Scientist: A phenylalanine sits amid leucines and prolines at this site on a MarR family winged helix-turn-helix transcriptional regulator from Pseudomonadota. How does our minibinder meet it?

The target sequence is: MPNQNRTPTRREVGQQLSFALYSAANRMARLHKPLLEPFGLTFPQYLVMLELFSAAPRAVGDLGTKLGMDTGTITPLLKRLELLGVATRTRDRTDERRVLVALSATGEALRHELWG

The starting binder is: SIEELLKEMIKLAKKIAKAYKKEGSPKGHDRKILLRVIARILEMYLNGKMPKKVVLLWAKRFAKVLKEIDPNNEDVKKLAKLFEELIKKLKEQ

Modelled complex:
Amino acid sequence: MPNQNRTPTRREVGQQLSFALYSAANRMARLHKPLLEPFGLTFPQYLVMLELFSAAPRAVGDLGTKLGMDTGTITPLLKRLELLGVATRTRDRTDERRVLVALSATGEALRHELWG
Amino acid sequence: SIEELLKEMIKLAKKIAKAYKKEGSPKGHDRKILLRVIARILEMYLNGKMPKKVVLLWAKRFAKVLKEIDPNNEDVKKLAKLFEELIKKLKEQ
Repeated sequence: MPNQNRTPTRREVGQQLSFALYSAANRMARLHKPLLEPFGLTFPQYLVMLELFSAAPRAVGDLGTKLGMDTGTITPLLKRLELLGVATRTRDRTDERRVLVALSATGEALRHELWG
Repeated sequence: SIEELLKEMIKLAKKIAKAYKKEGSPKGHDRKILLRVIARILEMYLNGKMPKKVVLLWAKRFAKVLKEIDPNNEDVKKLAKLFEELIKKLKEQ
């Protein structure tokens, strides 16, 4: 079993880290599937909800930046959450160029039961 | 009436959630959360806090899910049938 005593290259470290992150993300998604599937929620939608549980209302742009999602990625997720009645989107009263996202009454019920 | 049906469903959902809490397994924990969310959504509709369209969406999903998660549990099967009745009554409004 050679190869354990040398310093890995930067490329080898990057590949190992990339695989570890990918594997961890997949494991996290699998662990949450039994909880989320009954509600018709995907793991990315759940991550959006966790951020909203932590701090709402949130501007769509700030939420996307926090989660590493551009507008084209996060907007469909928010639209689905709104369609399920979990979240609402409203215009920011202080800056009409911004859309704020908040939990609905249904969203607060999920927060209460999922976070306690 | 729909009100009486909702009250029966809420009571049953809470009963099932308590049974799953007592079970203490990982599956029991996830199922307890599901049943508590179900009860809360039904309470919100009963109290006028949820549009019919939204509760109908959730009712259709819960009816399907409840048939699948614990097929040998008589209380869960009963709740699934009550959701089917609720869906029918909601569509008749």

Colleague: That residue is the target's Phe39. The binder surrounds it with Leu34 and Val37 from helix 2, and Trp58, Arg61 and Phe62 from helix 3. Nothing here is measured in a laboratory; the structures and all effects on binding are computed predictions.

Scientist: What do the binder substitutions M44Y/L57M/W58Y/R61M do in the first round?

Colleague: The variant ranks far lower, with no reliable placement on the target. In the starting binder, Trp58 and Arg61 hydrogen-bond to the target backbone at Leu84 and Glu37, respectively. Losing those bonds may matter, but the substitutions cannot be judged separately.

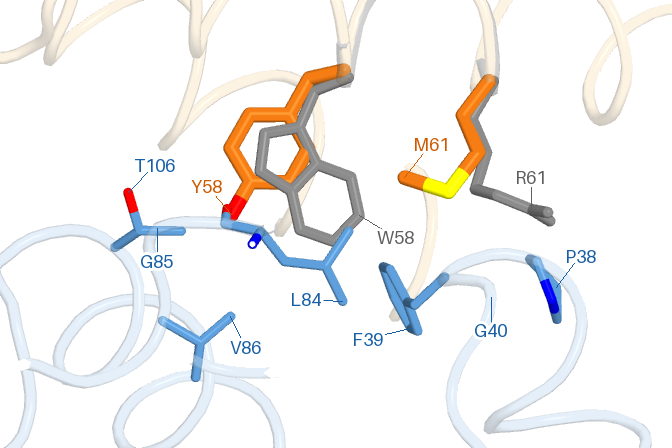
W58Y/R61M is laid onto the earlier pose near target Phe39 and Leu84, with old side chains gray, new ones orange and target residues blue. Dashes in these pictures mark polar contacts in a single prediction; the text follows the consensus of the predictions, so the two can differ.

Scientist: What about P51E, in the loop before helix 3?

Colleague: It comes out ahead in the prediction and is carried forward. Neither proline nor glutamate keeps contact with the target, so the contacts do not explain the gain.

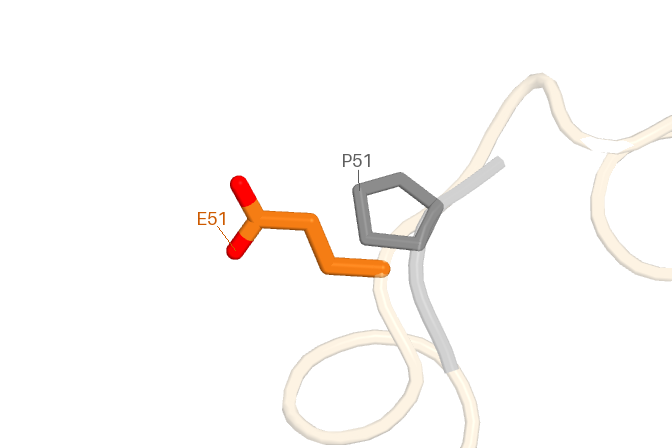
P51E is shown with no target residue near enough to draw.

Scientist: And adding D30K/L34V/R36H/R61M?

Colleague: That is predicted to impair binding severely, and the pose becomes uncertain. It removes the binder's Arg36, which forms a salt bridge with target Glu113, and alters Leu34 and Arg61 beside target Pro38 and Phe39. Any of the changes could contribute.

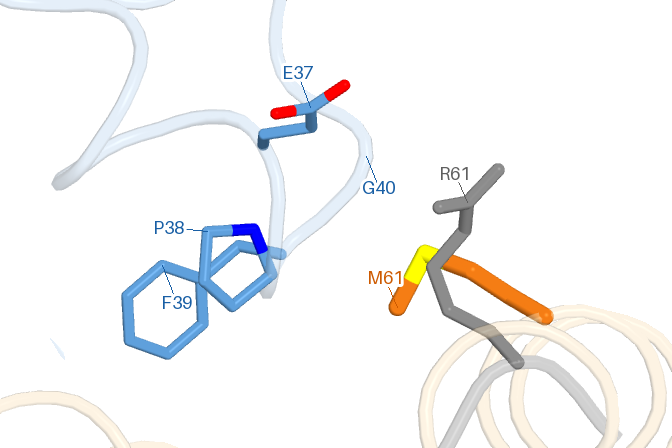
R61M is shown beside target Glu37, Pro38, Phe39 and Gly40.

Scientist: How does L57Q fare, in helix 3?

Colleague: It ranks higher and becomes the best design so far. The leucine rests against target Leu83 and Leu84, whereas glutamine hydrogen-bonds to the backbone of both. An amide plausibly suits the end of this target helix, where backbone groups can lack partners. The binder's Arg40 also gains a salt bridge with target Glu113.

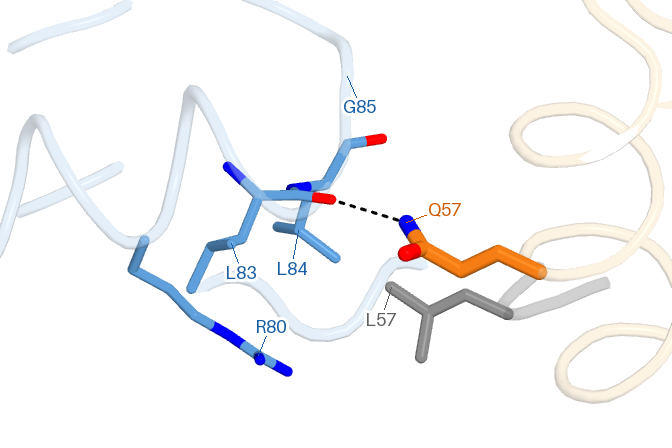
L57Q is shown with target Arg80, Leu83, Leu84 and Gly85.

Scientist: What happens with R40A/I41L/K49E/F62R?

Colleague: It falls far behind in the prediction, without a dependable pose. Alanine cannot keep that salt bridge, and arginine puts a charge where the binder's Phe62 meets target Phe39. Both look costly, though this round isolates neither.

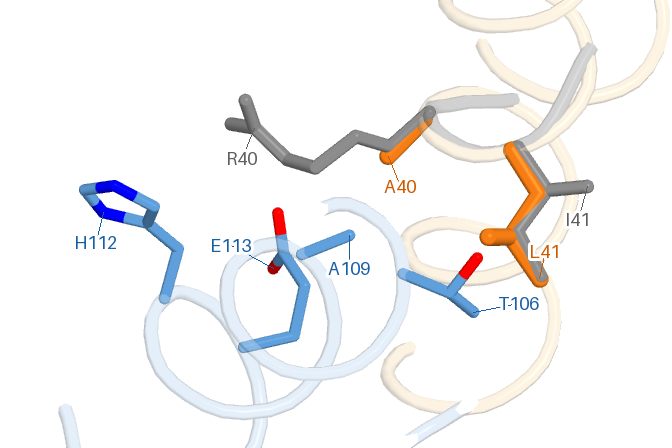
R40A/I41L is laid onto the earlier pose near target Thr106, Ala109, His112 and Glu113.

Scientist: And D30E, in helix 2?

Colleague: It is predicted to improve binding, and it stays. Aspartate lies against target Leu35, while the longer glutamate only grazes target Pro34. The binder's Leu34 and Gln57 also lose some packing, so the contacts offer no clear reason for the improvement.

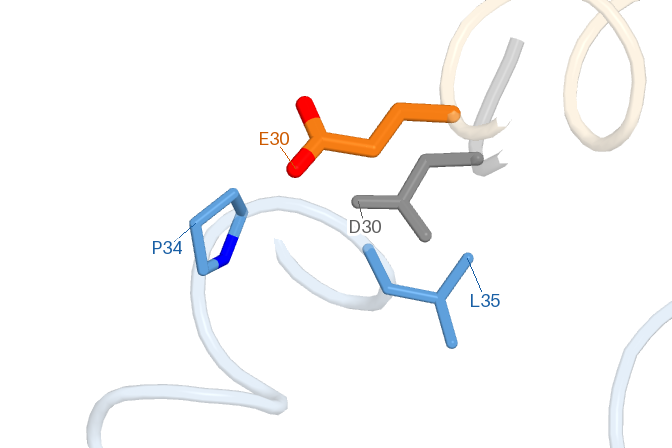
D30E is shown beside target Pro34 and Leu35.

Scientist: What does the loop substitution M50A do?

Colleague: It ranks far below the best design so far. Methionine sits against target Thr106, and alanine makes no lasting contact. That loss may matter in this version of the binder, even though helix 2 picks up contacts elsewhere.

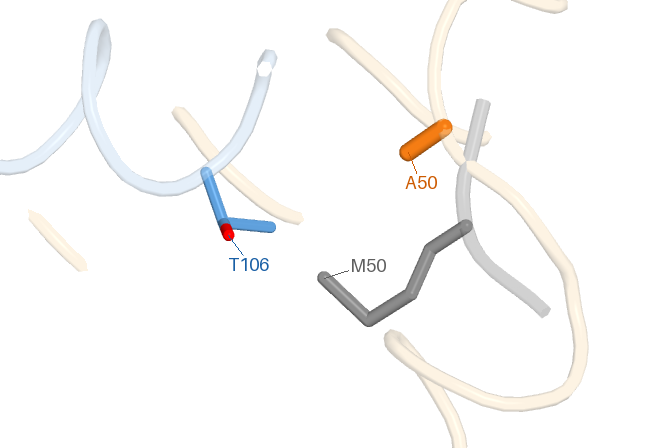
M50A is shown near target Thr106.

Scientist: And E43A, in helix 2?

Colleague: It comes out behind in the prediction. Neither side chain engages the target consistently, which leaves the cause open.

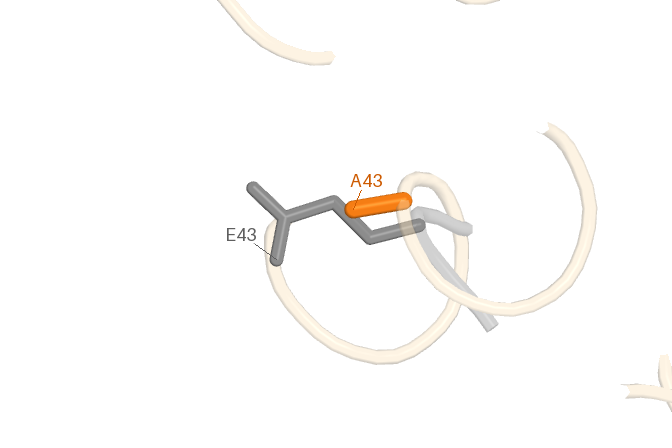
E43A is shown with no target residue within drawing range.

Scientist: How about E30F/L34D/R36A/M50E?

Colleague: Predicted binding suffers greatly, and no trustworthy pose emerges. Acids replace the binder's Leu34 and Met50, which touch target Phe39 and Thr106, respectively, and the arginine at position 36 that pairs with target Glu113 is gone. Charging a hydrophobic contact is probably unfavorable, but no single substitution can be blamed.

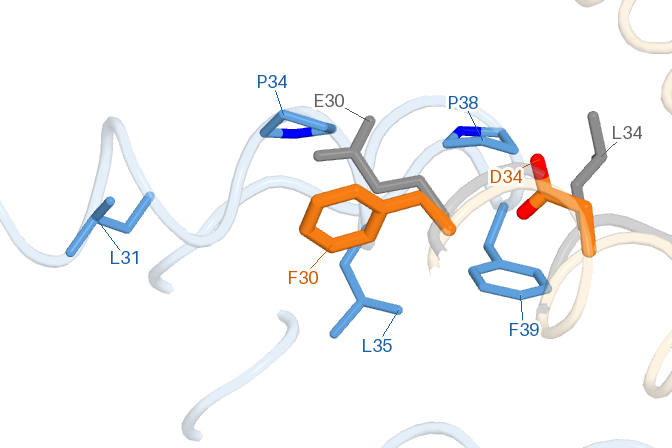
E30F/L34D is shown near target Pro34, Leu35, Pro38 and Phe39.

Scientist: What comes of I33A, in helix 2?

Colleague: The design ranks much lower. Isoleucine nestles against target Leu35 and Leu114, which alanine scarcely reaches. The small side chain probably leaves this hydrophobic patch underfilled.

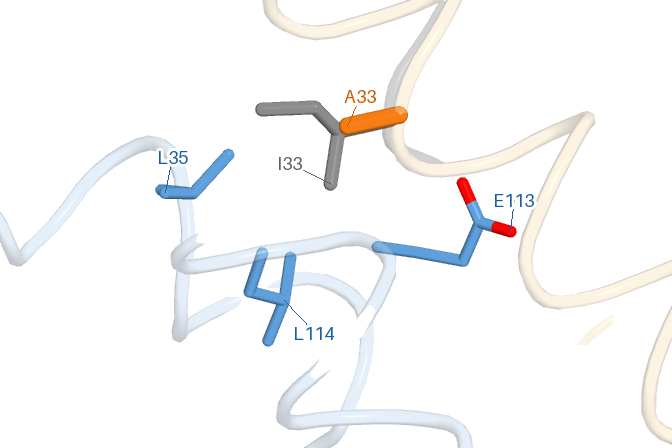
I33A is shown with target Leu35, Glu113 and Leu114.

Scientist: And F62G, in helix 3?

Colleague: It is predicted to impair binding sharply, and the binder cannot be placed with confidence. Glycine removes the ring that meets target Phe39, and its flexibility may also weaken the helix.

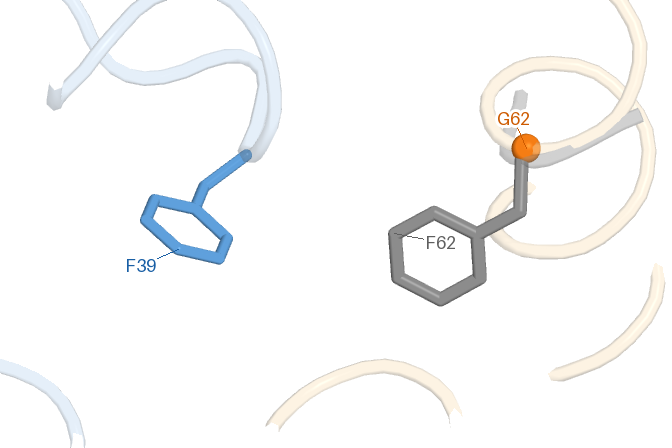
F62G is shown beside target Phe39.

Scientist: What about F62L at the same position?

Colleague: This also ranks far lower, again with an uncertain pose. Leucine is hydrophobic and favors helices, so those properties seem insufficient. Together, the two rounds suggest that target Phe39 needs a partner here with the size or flat shape of an aromatic ring.

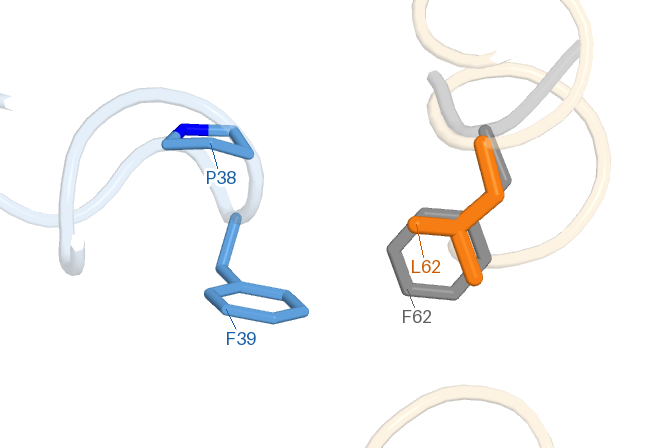
F62L is shown beside target Pro38 and Phe39.

Scientist: How does the neighboring R61Y do?

Colleague: It lands far behind in the prediction, with no settled pose. Arginine lies along target Pro38, Phe39 and Gly40 and hydrogen-bonds to the backbone of Glu37. A rigid tyrosine probably cannot copy that arrangement, which seems worth the nearby like charge of target Arg80.

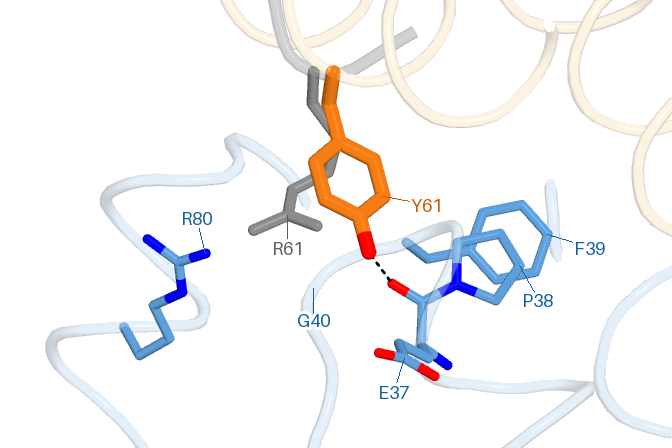
R61Y is shown with target Glu37, Pro38, Phe39, Gly40 and Arg80.

Scientist: And V54W, earlier in helix 3?

Colleague: It ranks lower. Valine only brushes target Leu84 and Gly85, while tryptophan presses against them. However, the binder's Trp58 loses its packing and backbone hydrogen bond with Leu84, so the added bulk may displace a more useful interaction.

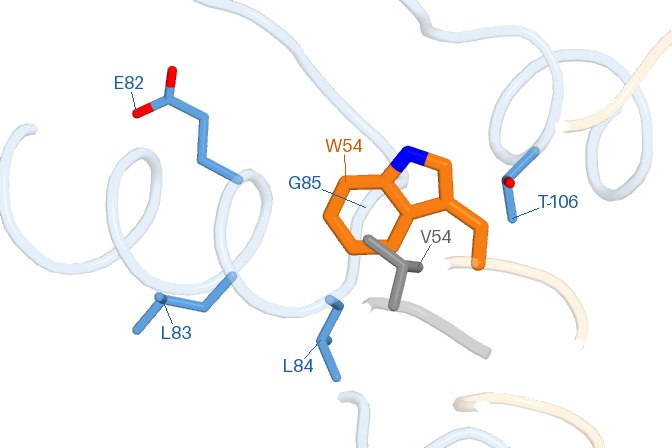
V54W is shown near target Leu83, Leu84, Gly85 and Thr106.

Scientist: What does E30A do?

Colleague: Predicted binding drops steeply. Both side chains merely skim target Pro34, so direct contact explains little. Elsewhere, the binder's Trp58 trades packing against target Leu84 for Thr106, but whether that causes the drop is unclear.

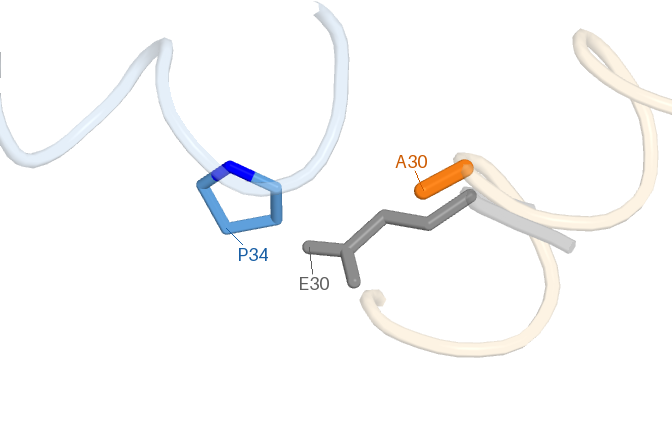
E30A is shown beside target Pro34.

Scientist: And I33M?

Colleague: It comes out far behind in the prediction. Methionine still reaches target Leu35 and Leu114, although the binder's Arg36 stops packing against target Glu113. With alanine also faring poorly, isoleucine's branched shape may matter as well as its hydrophobicity.

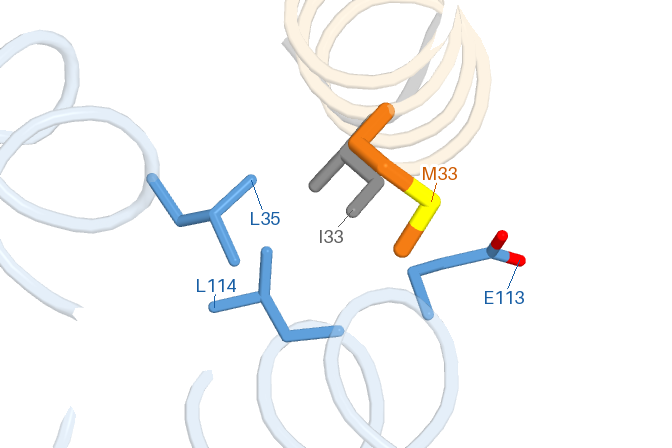
I33M is shown with target Leu35, Glu113 and Leu114.

Scientist: What happens with K18E/M44A/M50A/K81E?

Colleague: It ranks higher, and all these substitutions are kept. The methionines lie against the target's Ala105 and Thr106 patch, which the alanines hardly touch. Meanwhile, the binder's Ile33 gains contact with target Phe39 and Glu113, and its Glu30 with target Pro34. The charge reversals, in helices 1 and 4, have no persistent target contact. Since M50A alone ranks far lower, its effect appears to depend on the accompanying changes. Trimming both methionines might reseat helix 2, or the altered charge might help, but this round cannot separate those explanations.

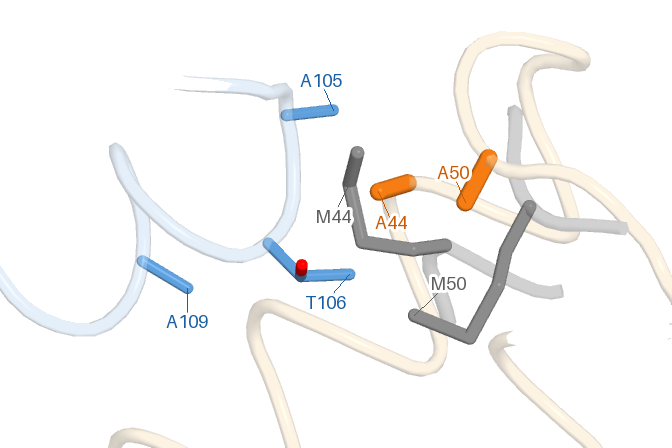
M44A/M50A is shown near target Ala105, Thr106 and Ala109.

Scientist: Which design is best overall?

Colleague: The one carrying K18E/D30E/M44A/M50A/P51E/L57Q/K81E. It ranks far above the start, and its interface is predicted with confidence.

Its sequence is: SIEELLKEMIKLAKKIAEAYKKEGSPKGHERKILLRVIARILEAYLNGKAEKKVVLQWAKRFAKVLKEIDPNNEDVKKLAELFEELIKKLKEQ

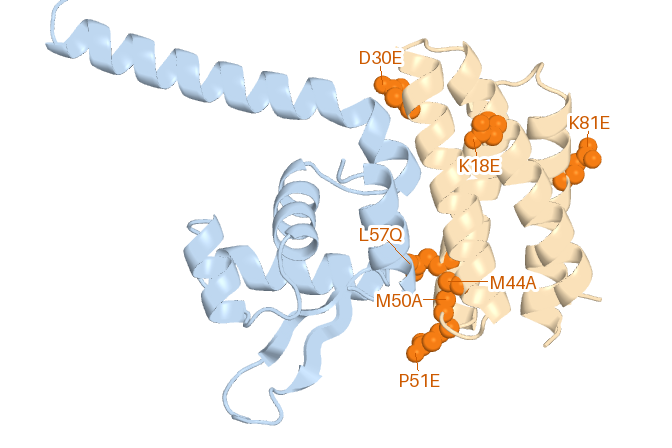
The final complex shows the target in pale blue and the binder in pale orange, with side chains that differ from the start as orange spheres.

Scientist: So what does this target want from a binder?

Colleague: The predictions favor a closely fitted hydrophobic surface around target Phe39, with a branched isoleucine at binder position 33 and an aromatic phenylalanine at 62. The binder's Leu34, Val37 and Trp58 complete that surface, though none is tested alone.

Around it, they favor side chains that hydrogen-bond to the target backbone: binder Gln57 to Leu83 and Leu84, Trp58 to Leu84, and Arg61 to Glu37. The binder's Arg40 supplies a positive partner for target Glu113. Glutamate is preferred at binder positions 30 and 51, for reasons the contacts leave unexplained.

They disfavor shrinking or unbranching Ile33, removing the ring of Phe62, exchanging Arg61 for tyrosine and placing a bulky tryptophan at 54. Alanine is also disfavored at 30 and 43, and at 50 it comes out ahead only in combination with other substitutions.